# Editing a nanobody against a Burkholderiales stress-response A/B barrel domain-containing protein

Target sequence: MTIRHVVLWRLHQPTEAERFAQELRSCAGIVPGMLGFEVAARSAHIDGSADVCLIASFADEAALRAYEQHPLHRRVSAALAPVRRERHAMDFEVPA

Starting nanobody, numbered sequentially rather than by an antibody scheme: EVQLVESGGGLVQAGGSLRLSCVASGIDISTSPMAWYRQPPGNERDWVATIARFSTYYADSVKGRFTVSRDNAKNTLYLQMNSLEPEDTATYYCWDVKNKIWGQGTLVTVSS

This is the structural model for those sequences.
């Protein structure tokens, strides 16, 4: 069973979305069990309530936790914390 | 075709400095987050520093002593290492985050 990790952010300033996304992309591939890592800023011409989306996939729950605890992820998250207004996340299993 | 080649490692006394280079070929590193990792003898590969598009990030153990930079004209990533300690002894690897490519490594040995 793989784990899908989905996060949506609203930012204090929506114009920061591409900068936010680019910094978050530095976390791609930081743990062995990361199977996918896609980050997108909302397209300016498409309406939506969120400014940035992450969709990542992990081989198992241990890989997800290793990602969450990775020193780079912690530093990137800390650097981005002042920029984000809201964060909503959902982790769920995907059948093999 | 695509490769990363590290150089600049060697033997240095504690308190000394080294500058590591990572030359990329077949890819343009200016658009990718780039990282340095190190593998101490008998241990796992540890994250050292990342140069992202807008920021640089450092592991606590090297912050203030190491500086990551890049020269886009030379397609080269650098790691300036100052105030070296014996605990910095490791094989140092560069990592291209976007393309998921490791270099071959360069050995740094810091003697007391």
């Amino acid at each position: 069973m793989t784990i899908r990790h989905v996060v949506l952010w609203r930012l204090h300033q929506p114009t920061e979305a591409e900068r936010f996304a680019q910094e978050l992309r530095s976390c791609a591939g930081i743990v062995p069990g990361m199977l996918g890592f896609e980050v997108a800023a909302r397209s300016a011409h498409i309406d939506g309530s969120a400014d940035v989306c992450l969709i990542a996939s992990f081989a198992d729950e241990a890989a997800l936790r290793a990602y969450e605890q990775h020193p780079l992820h912690r530093r990137v998250s800390a650097a981005l914390a002042p920029v984000r207004r809201e964060r909503h996340a959902m982790d769920f299993e995907v059948p093999a | 075709e695509v490769q990363l080649v590290e150089s600049g490692g060697g033997l240095v006394q504690a308190g000394g400095s080294l500058r590591l280079s990572c030359v990329a070929s077949g890819i343009d590193i200016s658009t990718s987050p780039m990282a340095w990792y190190r593998q101490p003898p008998g241990n796992e590969r540890d994250w050292v520093a990342t140069i992202a598009r807008f920021s640089t990030y450092y592991a606590d153990s090297v912050k203030g002593r190491f500086t990551v930079s890049r020269d886009n004209a030379k397609n080269t990533l650098y790691l300036q290492m100052n105030s070296l300690e014996p605990e910095d002894t490791a094989t140092y690897y560069c990592w291209d985050v976007k393309n998921k490519i490791w270099g071959q490594g360069t050995l740094v040995t810091v003697s007391s």

All structures and binding outcomes here are model predictions, so experiments might show something different.

## R53F and Y58H

Is the R53F, Y58H mutant worth pursuing for binding?

Prediction: Yes, it binds better than the starting design and becomes the template, the design that further edits build on.

In the binder's CDR2 loop, Phe53 keeps the arginine's contact with target Gln22 and its backbone hydrogen bond to Glu23, and adds packing against Arg19. A neutral ring plausibly suits that positive neighbour better than another arginine does. His58 retains the tyrosine's backbone bond to target Arg75.

Nearby, binder Pro33 moves from target Ser26 to Gln22, Phe54 trades Gln22 for Glu16, Ala52 gains Glu23, and Thr50 loses Leu72. Neither edit can take sole credit.

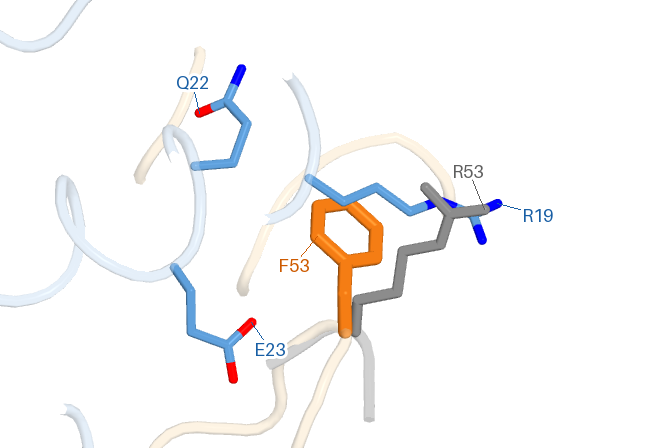
R53F beside target Arg19, Gln22 and Glu23, with the old side chain gray, the new one orange and target residues blue. Throughout, dashed lines are the polar contacts of just the one model drawn; the text counts only contacts that most of the models share.

## P33T and F53D

Do P33T and F53D weaken or strengthen the binder's modelled grip?

Prediction: They weaken it greatly, and the template stays.

The mutant has no reliable placement on the target, so its contacts are unknown. In the template, Pro33 in CDR1 and Phe53 both rest against target Gln22. Aspartate might seem a partner for target Arg19, but it gives up the ring's broad surface and brings negative charge near Glu23. Either edit could be responsible.

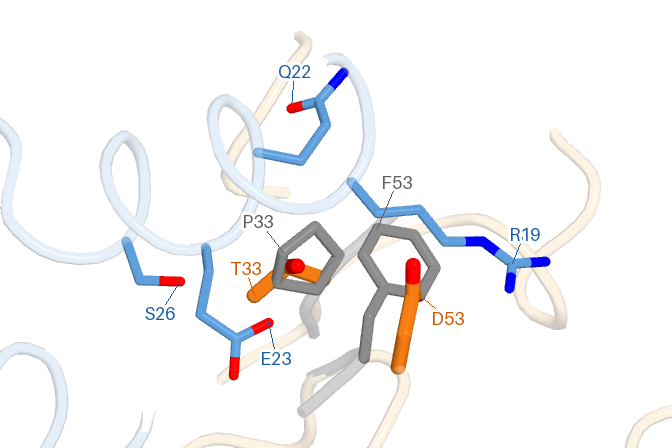
P33T and F53D with target Arg19, Gln22, Glu23 and Ser26.

## F53R and F54L

Is the F53R, F54L mutant better, worse or the same as the template?

Prediction: Far worse, so both edits are dropped.

No dependable pose emerges. The template's Phe54 lies against target Glu16, Arg19, Phe20, Glu23, Leu80 and Val83, a partly hydrophobic patch that the smaller leucine may fill poorly. Since the starting design docks with Arg53, suspicion falls more on Leu54, though it is not tested alone.

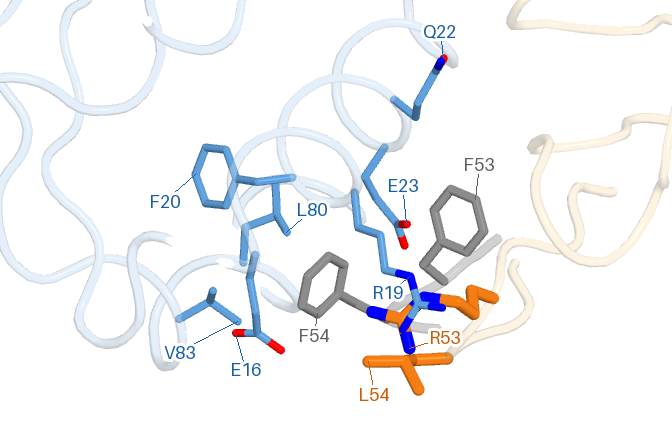
F53R and F54L with target Arg19, Phe20, Gln22, Glu23, Leu80 and Val83.

## F54K and K98L

Claim: the F54K, K98L mutant is predicted to bind better than the template. Agree or disagree?

Prediction: Disagree; it binds much worse.

The model cannot settle on a complex. Lysine at binder position 54 would put a charge beside the target's oily Phe20, Leu80 and Val83, a cost that nearby glutamates may not repay. K98L also replaces a CDR3 side chain that rests on target Gln22.

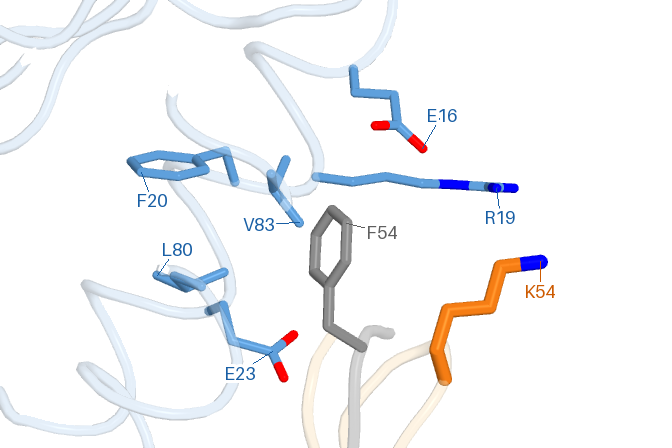
F54K among target Glu16, Arg19, Phe20, Glu23, Leu80 and Val83.

## Y57F and K98R

What do Y57F and K98R do to binding?

Prediction: They weaken it sharply, and neither is kept.

Both edits look conservative, yet the docking becomes uncertain. Tyr57, in the binder's CDR2, hydrogen-bonds to target Glu23 while lying against Leu72, Arg75, Val76 and Ala79. Phenylalanine keeps the ring but lacks the hydroxyl for that bond. Arg98 keeps the lysine's charge, though its bulkier tip may fit less well beside target Gln22.

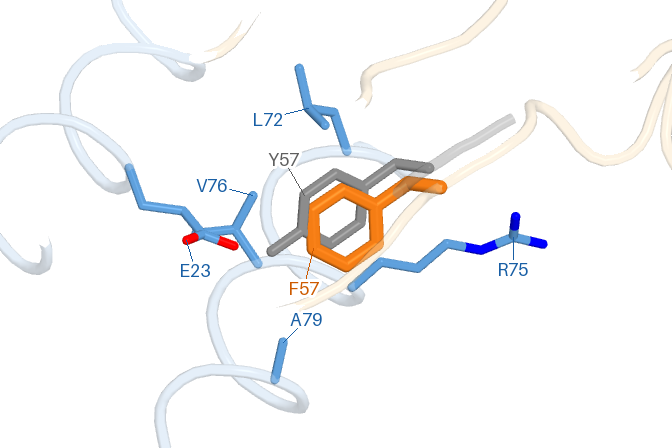
Y57F with target Glu23, Leu72, Arg75, Val76 and Ala79.

## T31I and P33E

Where does the T31I, P33E mutant land relative to the template?

Prediction: Far below it.

This pair of CDR1 edits leaves no trustworthy pose. Binder Thr31 has no steady target contact in the template, whereas Pro33 touches Gln22. A glutamate there might be repelled by target Glu23, but an effect of isoleucine on the loop cannot be excluded.

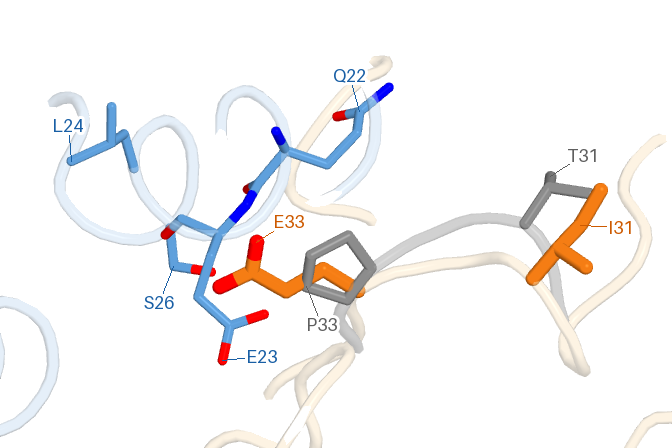
T31I and P33E near target Gln22, Glu23, Leu24 and Ser26.

## A52K and K98D

Is the A52K, K98D mutant worth pursuing?

Prediction: No, it binds far worse, and the template stands.

The binder finds no clear position. Its Ala52, in CDR2, sits against target Glu23, so lysine offers an attractive charge but may simply be too long for the space. Meanwhile, Asp98 shortens the side chain that meets target Gln22 and reverses its charge.

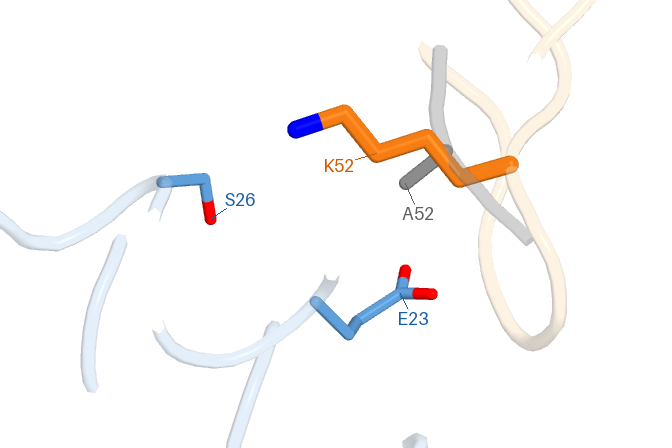
A52K beside target Glu23 and Ser26.

## V97S and K98L

Do V97S and K98L loosen or tighten the modelled grip?

Prediction: They loosen it considerably and are set aside.

In the template's CDR3, Val97 packs against target Arg25 and Ser26, and Lys98 against Gln22. Ser97 only grazes Arg25, Ser26 and Ala28, while Leu98 leaves Gln22 and brushes Arg25 and Ala28.

Binder Pro33 also slips from target Gln22 to Ser26, Ala52 loses Glu23, and Phe53 loses Arg19. Added contacts from binder Thr50 to Leu72 and Trp95 to Gly29 apparently do not compensate.

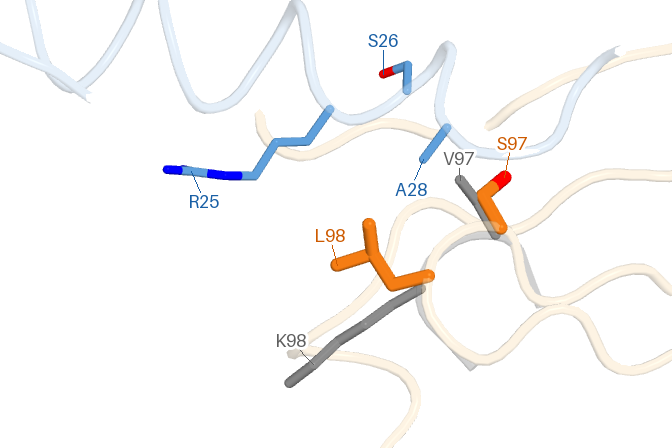
V97S and K98L with target Arg25, Ser26 and Ala28.

## A52K and F54P

Is the A52K, F54P mutant better, worse or the same as the template?

Prediction: Much worse.

No convincing complex forms in the model. Proline removes the binder's Phe54 ring and has no backbone NH, which could cost the main-chain hydrogen bond to target Glu23. Lys52 may crowd the same glutamate.

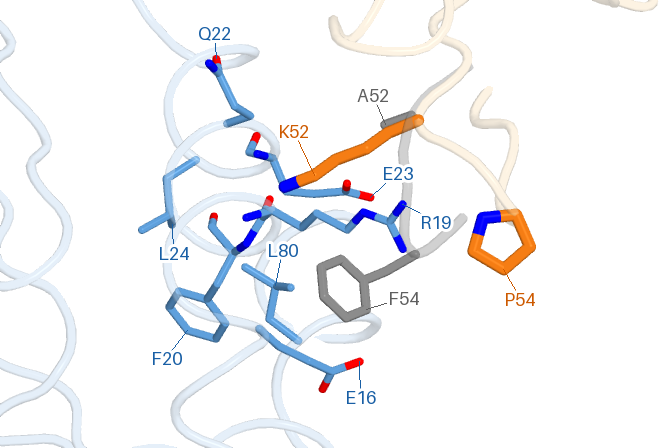
A52K and F54P with target Glu16, Arg19, Phe20, Glu23 and Leu80.

## V97N and K98N

Claim: the V97N, K98N mutant is expected to outperform the template. Agree or disagree?

Prediction: Disagree; it binds far worse.

Binder Asn98 forms a hydrogen bond to target Gln22 in place of the lysine's packing, but Asn97 makes only glancing contact with Arg25 and Ser26. Like serine, asparagine seems a poor substitute for valine's compact nonpolar surface. A new hydrogen bond does not guarantee a better design.

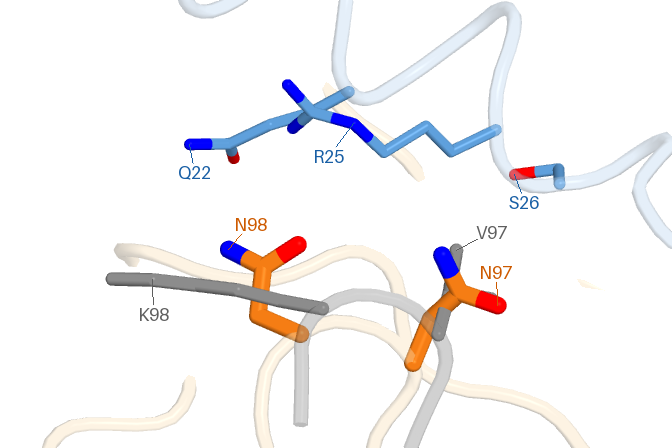
V97N and K98N beside target Gln22, Arg25 and Ser26.

## S55N and Y57N

What do S55N and Y57N do to binding?

Prediction: They weaken it severely, so the template is unchanged.

The pose is unresolved. Binder Ser55, in CDR2, bonds to target Glu23 through its backbone, which asparagine could in principle still do. Asn57 is probably too short both to reach Glu23 and to cover Leu72, Val76 and Ala79 as tyrosine does.

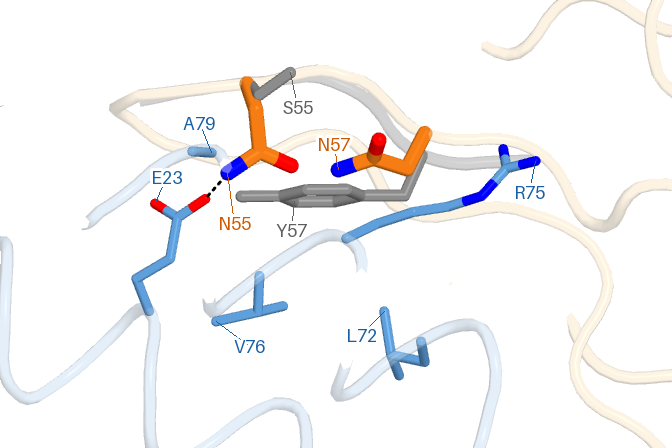
S55N and Y57N with target Glu23, Leu72, Arg75, Val76 and Ala79.

## T31R and Y57R

Where does the T31R, Y57R mutant land against the template?

Prediction: A long way below it.

The model gives no firm placement. Binder Arg57 could in principle pair with target Glu23, but it would replace an aromatic ring with a positive charge beside Arg75. The contacts say nothing about Arg31, whose predecessor makes no steady contact.

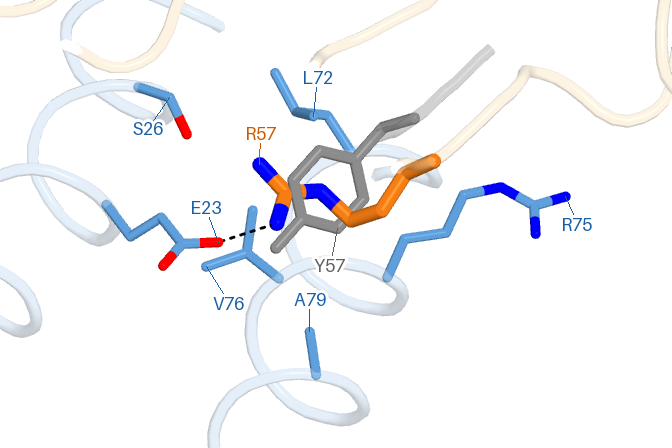
Y57R near target Glu23, Ser26, Leu72, Arg75, Val76 and Ala79.

## F53P and Y57F

Is the F53P, Y57F mutant worth pursuing?

Prediction: No, it binds much worse.

The binder shifts on the target. Pro53 and Phe57 both just skim target Glu23, without their predecessors' hydrogen bonds or packing. Binder Phe54 loses Glu16 and Phe20, and Pro33 loses Gln22, although Ser55 gains a bond to Glu23. Proline's rigid backbone and the missing tyrosine hydroxyl may both unsettle CDR2.

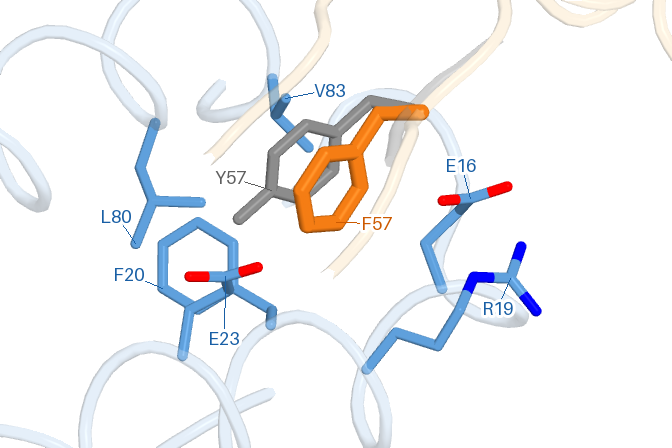
Y57F with target Glu16, Arg19, Phe20, Glu23, Leu80 and Val83.

## F53E and F54R

Do F53E and F54R weaken or strengthen the modelled grip?

Prediction: They weaken it greatly and are discarded.

On paper, binder Glu53 could pair with target Arg19, and Arg54 with Glu16 or Glu23. Yet no credible pose appears. Charge pairing on an exposed surface probably cannot replace the packing of two aromatic rings.

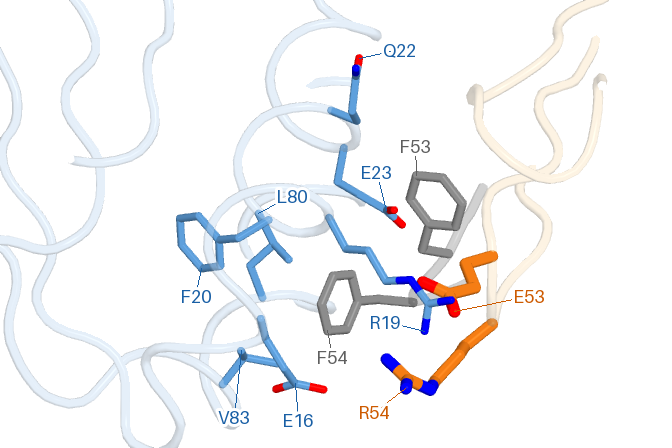
F53E and F54R with target Glu16, Arg19, Phe20, Gln22 and Glu23.

## F54L and Y57Q

Is the F54L, Y57Q mutant better, worse or the same as the template?

Prediction: Far worse.

The docking is too uncertain to read. Binder Leu54 remains hydrophobic and Gln57 can still hydrogen-bond, but neither has a broad, flat ring. These positions make the template's widest contacts with the target helices, so shape likely matters as much as chemical class.

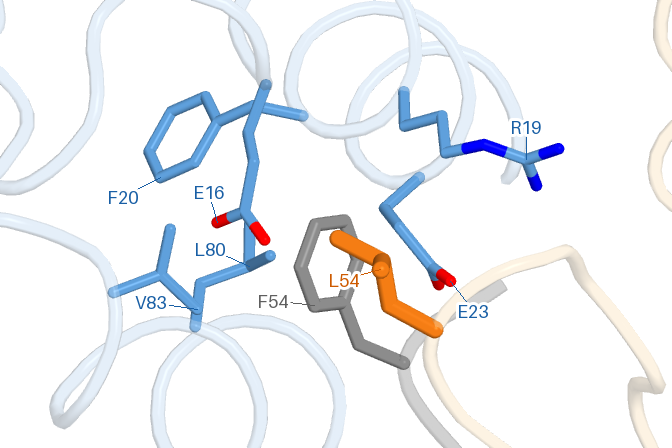
F54L among target Glu16, Arg19, Phe20, Glu23, Leu80 and Val83.

## Y57S and A59H

Claim: the Y57S, A59H mutant is predicted to bind better than the template. Agree or disagree?

Prediction: Disagree; it binds worse, though the drop is less severe than with the other position 57 mutants.

Binder Ser57 touches only target Arg75, giving up Glu23, Leu72, Val76 and Ala79. Further along CDR2, Ala59 grazes Arg75 in the template, while His59 has no steady contact. Binder His58 loses its backbone bond to Arg75 and Phe54 loses Phe20, while Ser55 gains a bond to Glu23. These contacts do not explain why the loss is milder.

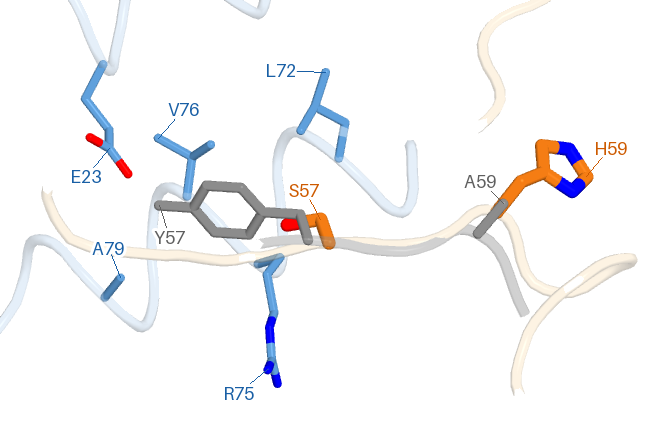
Y57S and A59H with target Glu23, Leu72, Arg75, Val76 and Ala79.

## P33V and A52G

What do P33V and A52G do to binding?

Prediction: They strengthen it, and this mutant becomes the template.

Binder Val33 keeps the packing against target Gln22 and adds a backbone hydrogen bond to it, as does the unedited Thr31. Replacing proline frees a backbone NH and may let CDR1 settle closer. Threonine and glutamate also offer that NH, so valine's nonpolar side chain or the accompanying edits presumably make the difference.

Gly52 has only slight contact with target Glu23, giving up the alanine's packing but perhaps making room. The two edits' contributions cannot be separated.

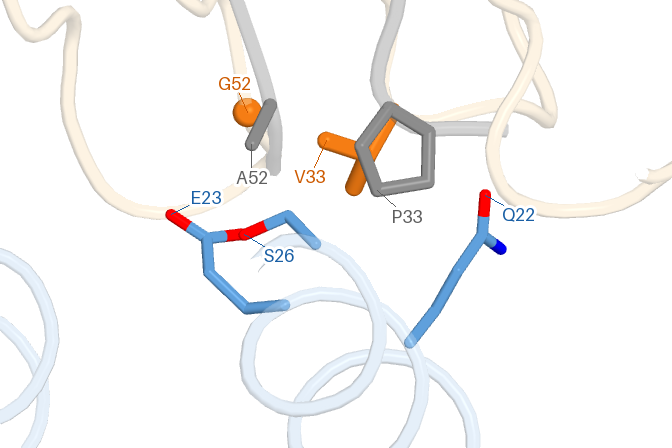
P33V and A52G beside target Gln22, Glu23 and Ser26.

## The resulting design

The best design overall carries P33V, A52G, R53F and Y58H. It is predicted to bind far better than the starting nanobody, with a confidently modelled interface.

Final sequence: EVQLVESGGGLVQAGGSLRLSCVASGIDISTSVMAWYRQPPGNERDWVATIGFFSTYHADSVKGRFTVSRDNAKNTLYLQMNSLEPEDTATYYCWDVKNKIWGQGTLVTVSS

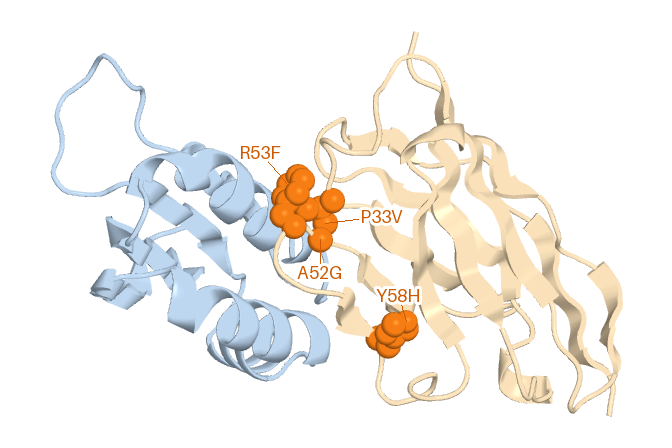
The whole final complex, with the target pale blue, the binder pale orange and side chains that differ from the start as orange spheres.

## What this target wants from a binder

The predictions favor an aromatic CDR2 lying against the target's helices. Binder Phe53 covers Arg19 and Gln22, Phe54 reaches the patch around Phe20, Leu80 and Val83, and Tyr57 spans Leu72, Arg75, Val76 and Ala79. Target Glu23 is the polar hub, bonding to the binder's backbone at positions 53 to 55 and to the Tyr57 side chain.

Around this core, the models favor a tiny residue at binder position 52, valine at 33 and lysine at 98, with the backbones of 31, 33 and 98 bonding to target Gln22. Nonpolar Val97 covers target Arg25 and Ser26, His58 holds Arg75 through its backbone, and framework Trp47 rests on Pro71 and Leu72.

The predictions disfavor trading the CDR2 rings for charged or smaller residues, putting proline at 53 or 54, removing the Tyr57 hydroxyl, placing lysine at 52, or making 97 polar. Because every edit comes in a pair, these preferences are inferred from patterns across mutants.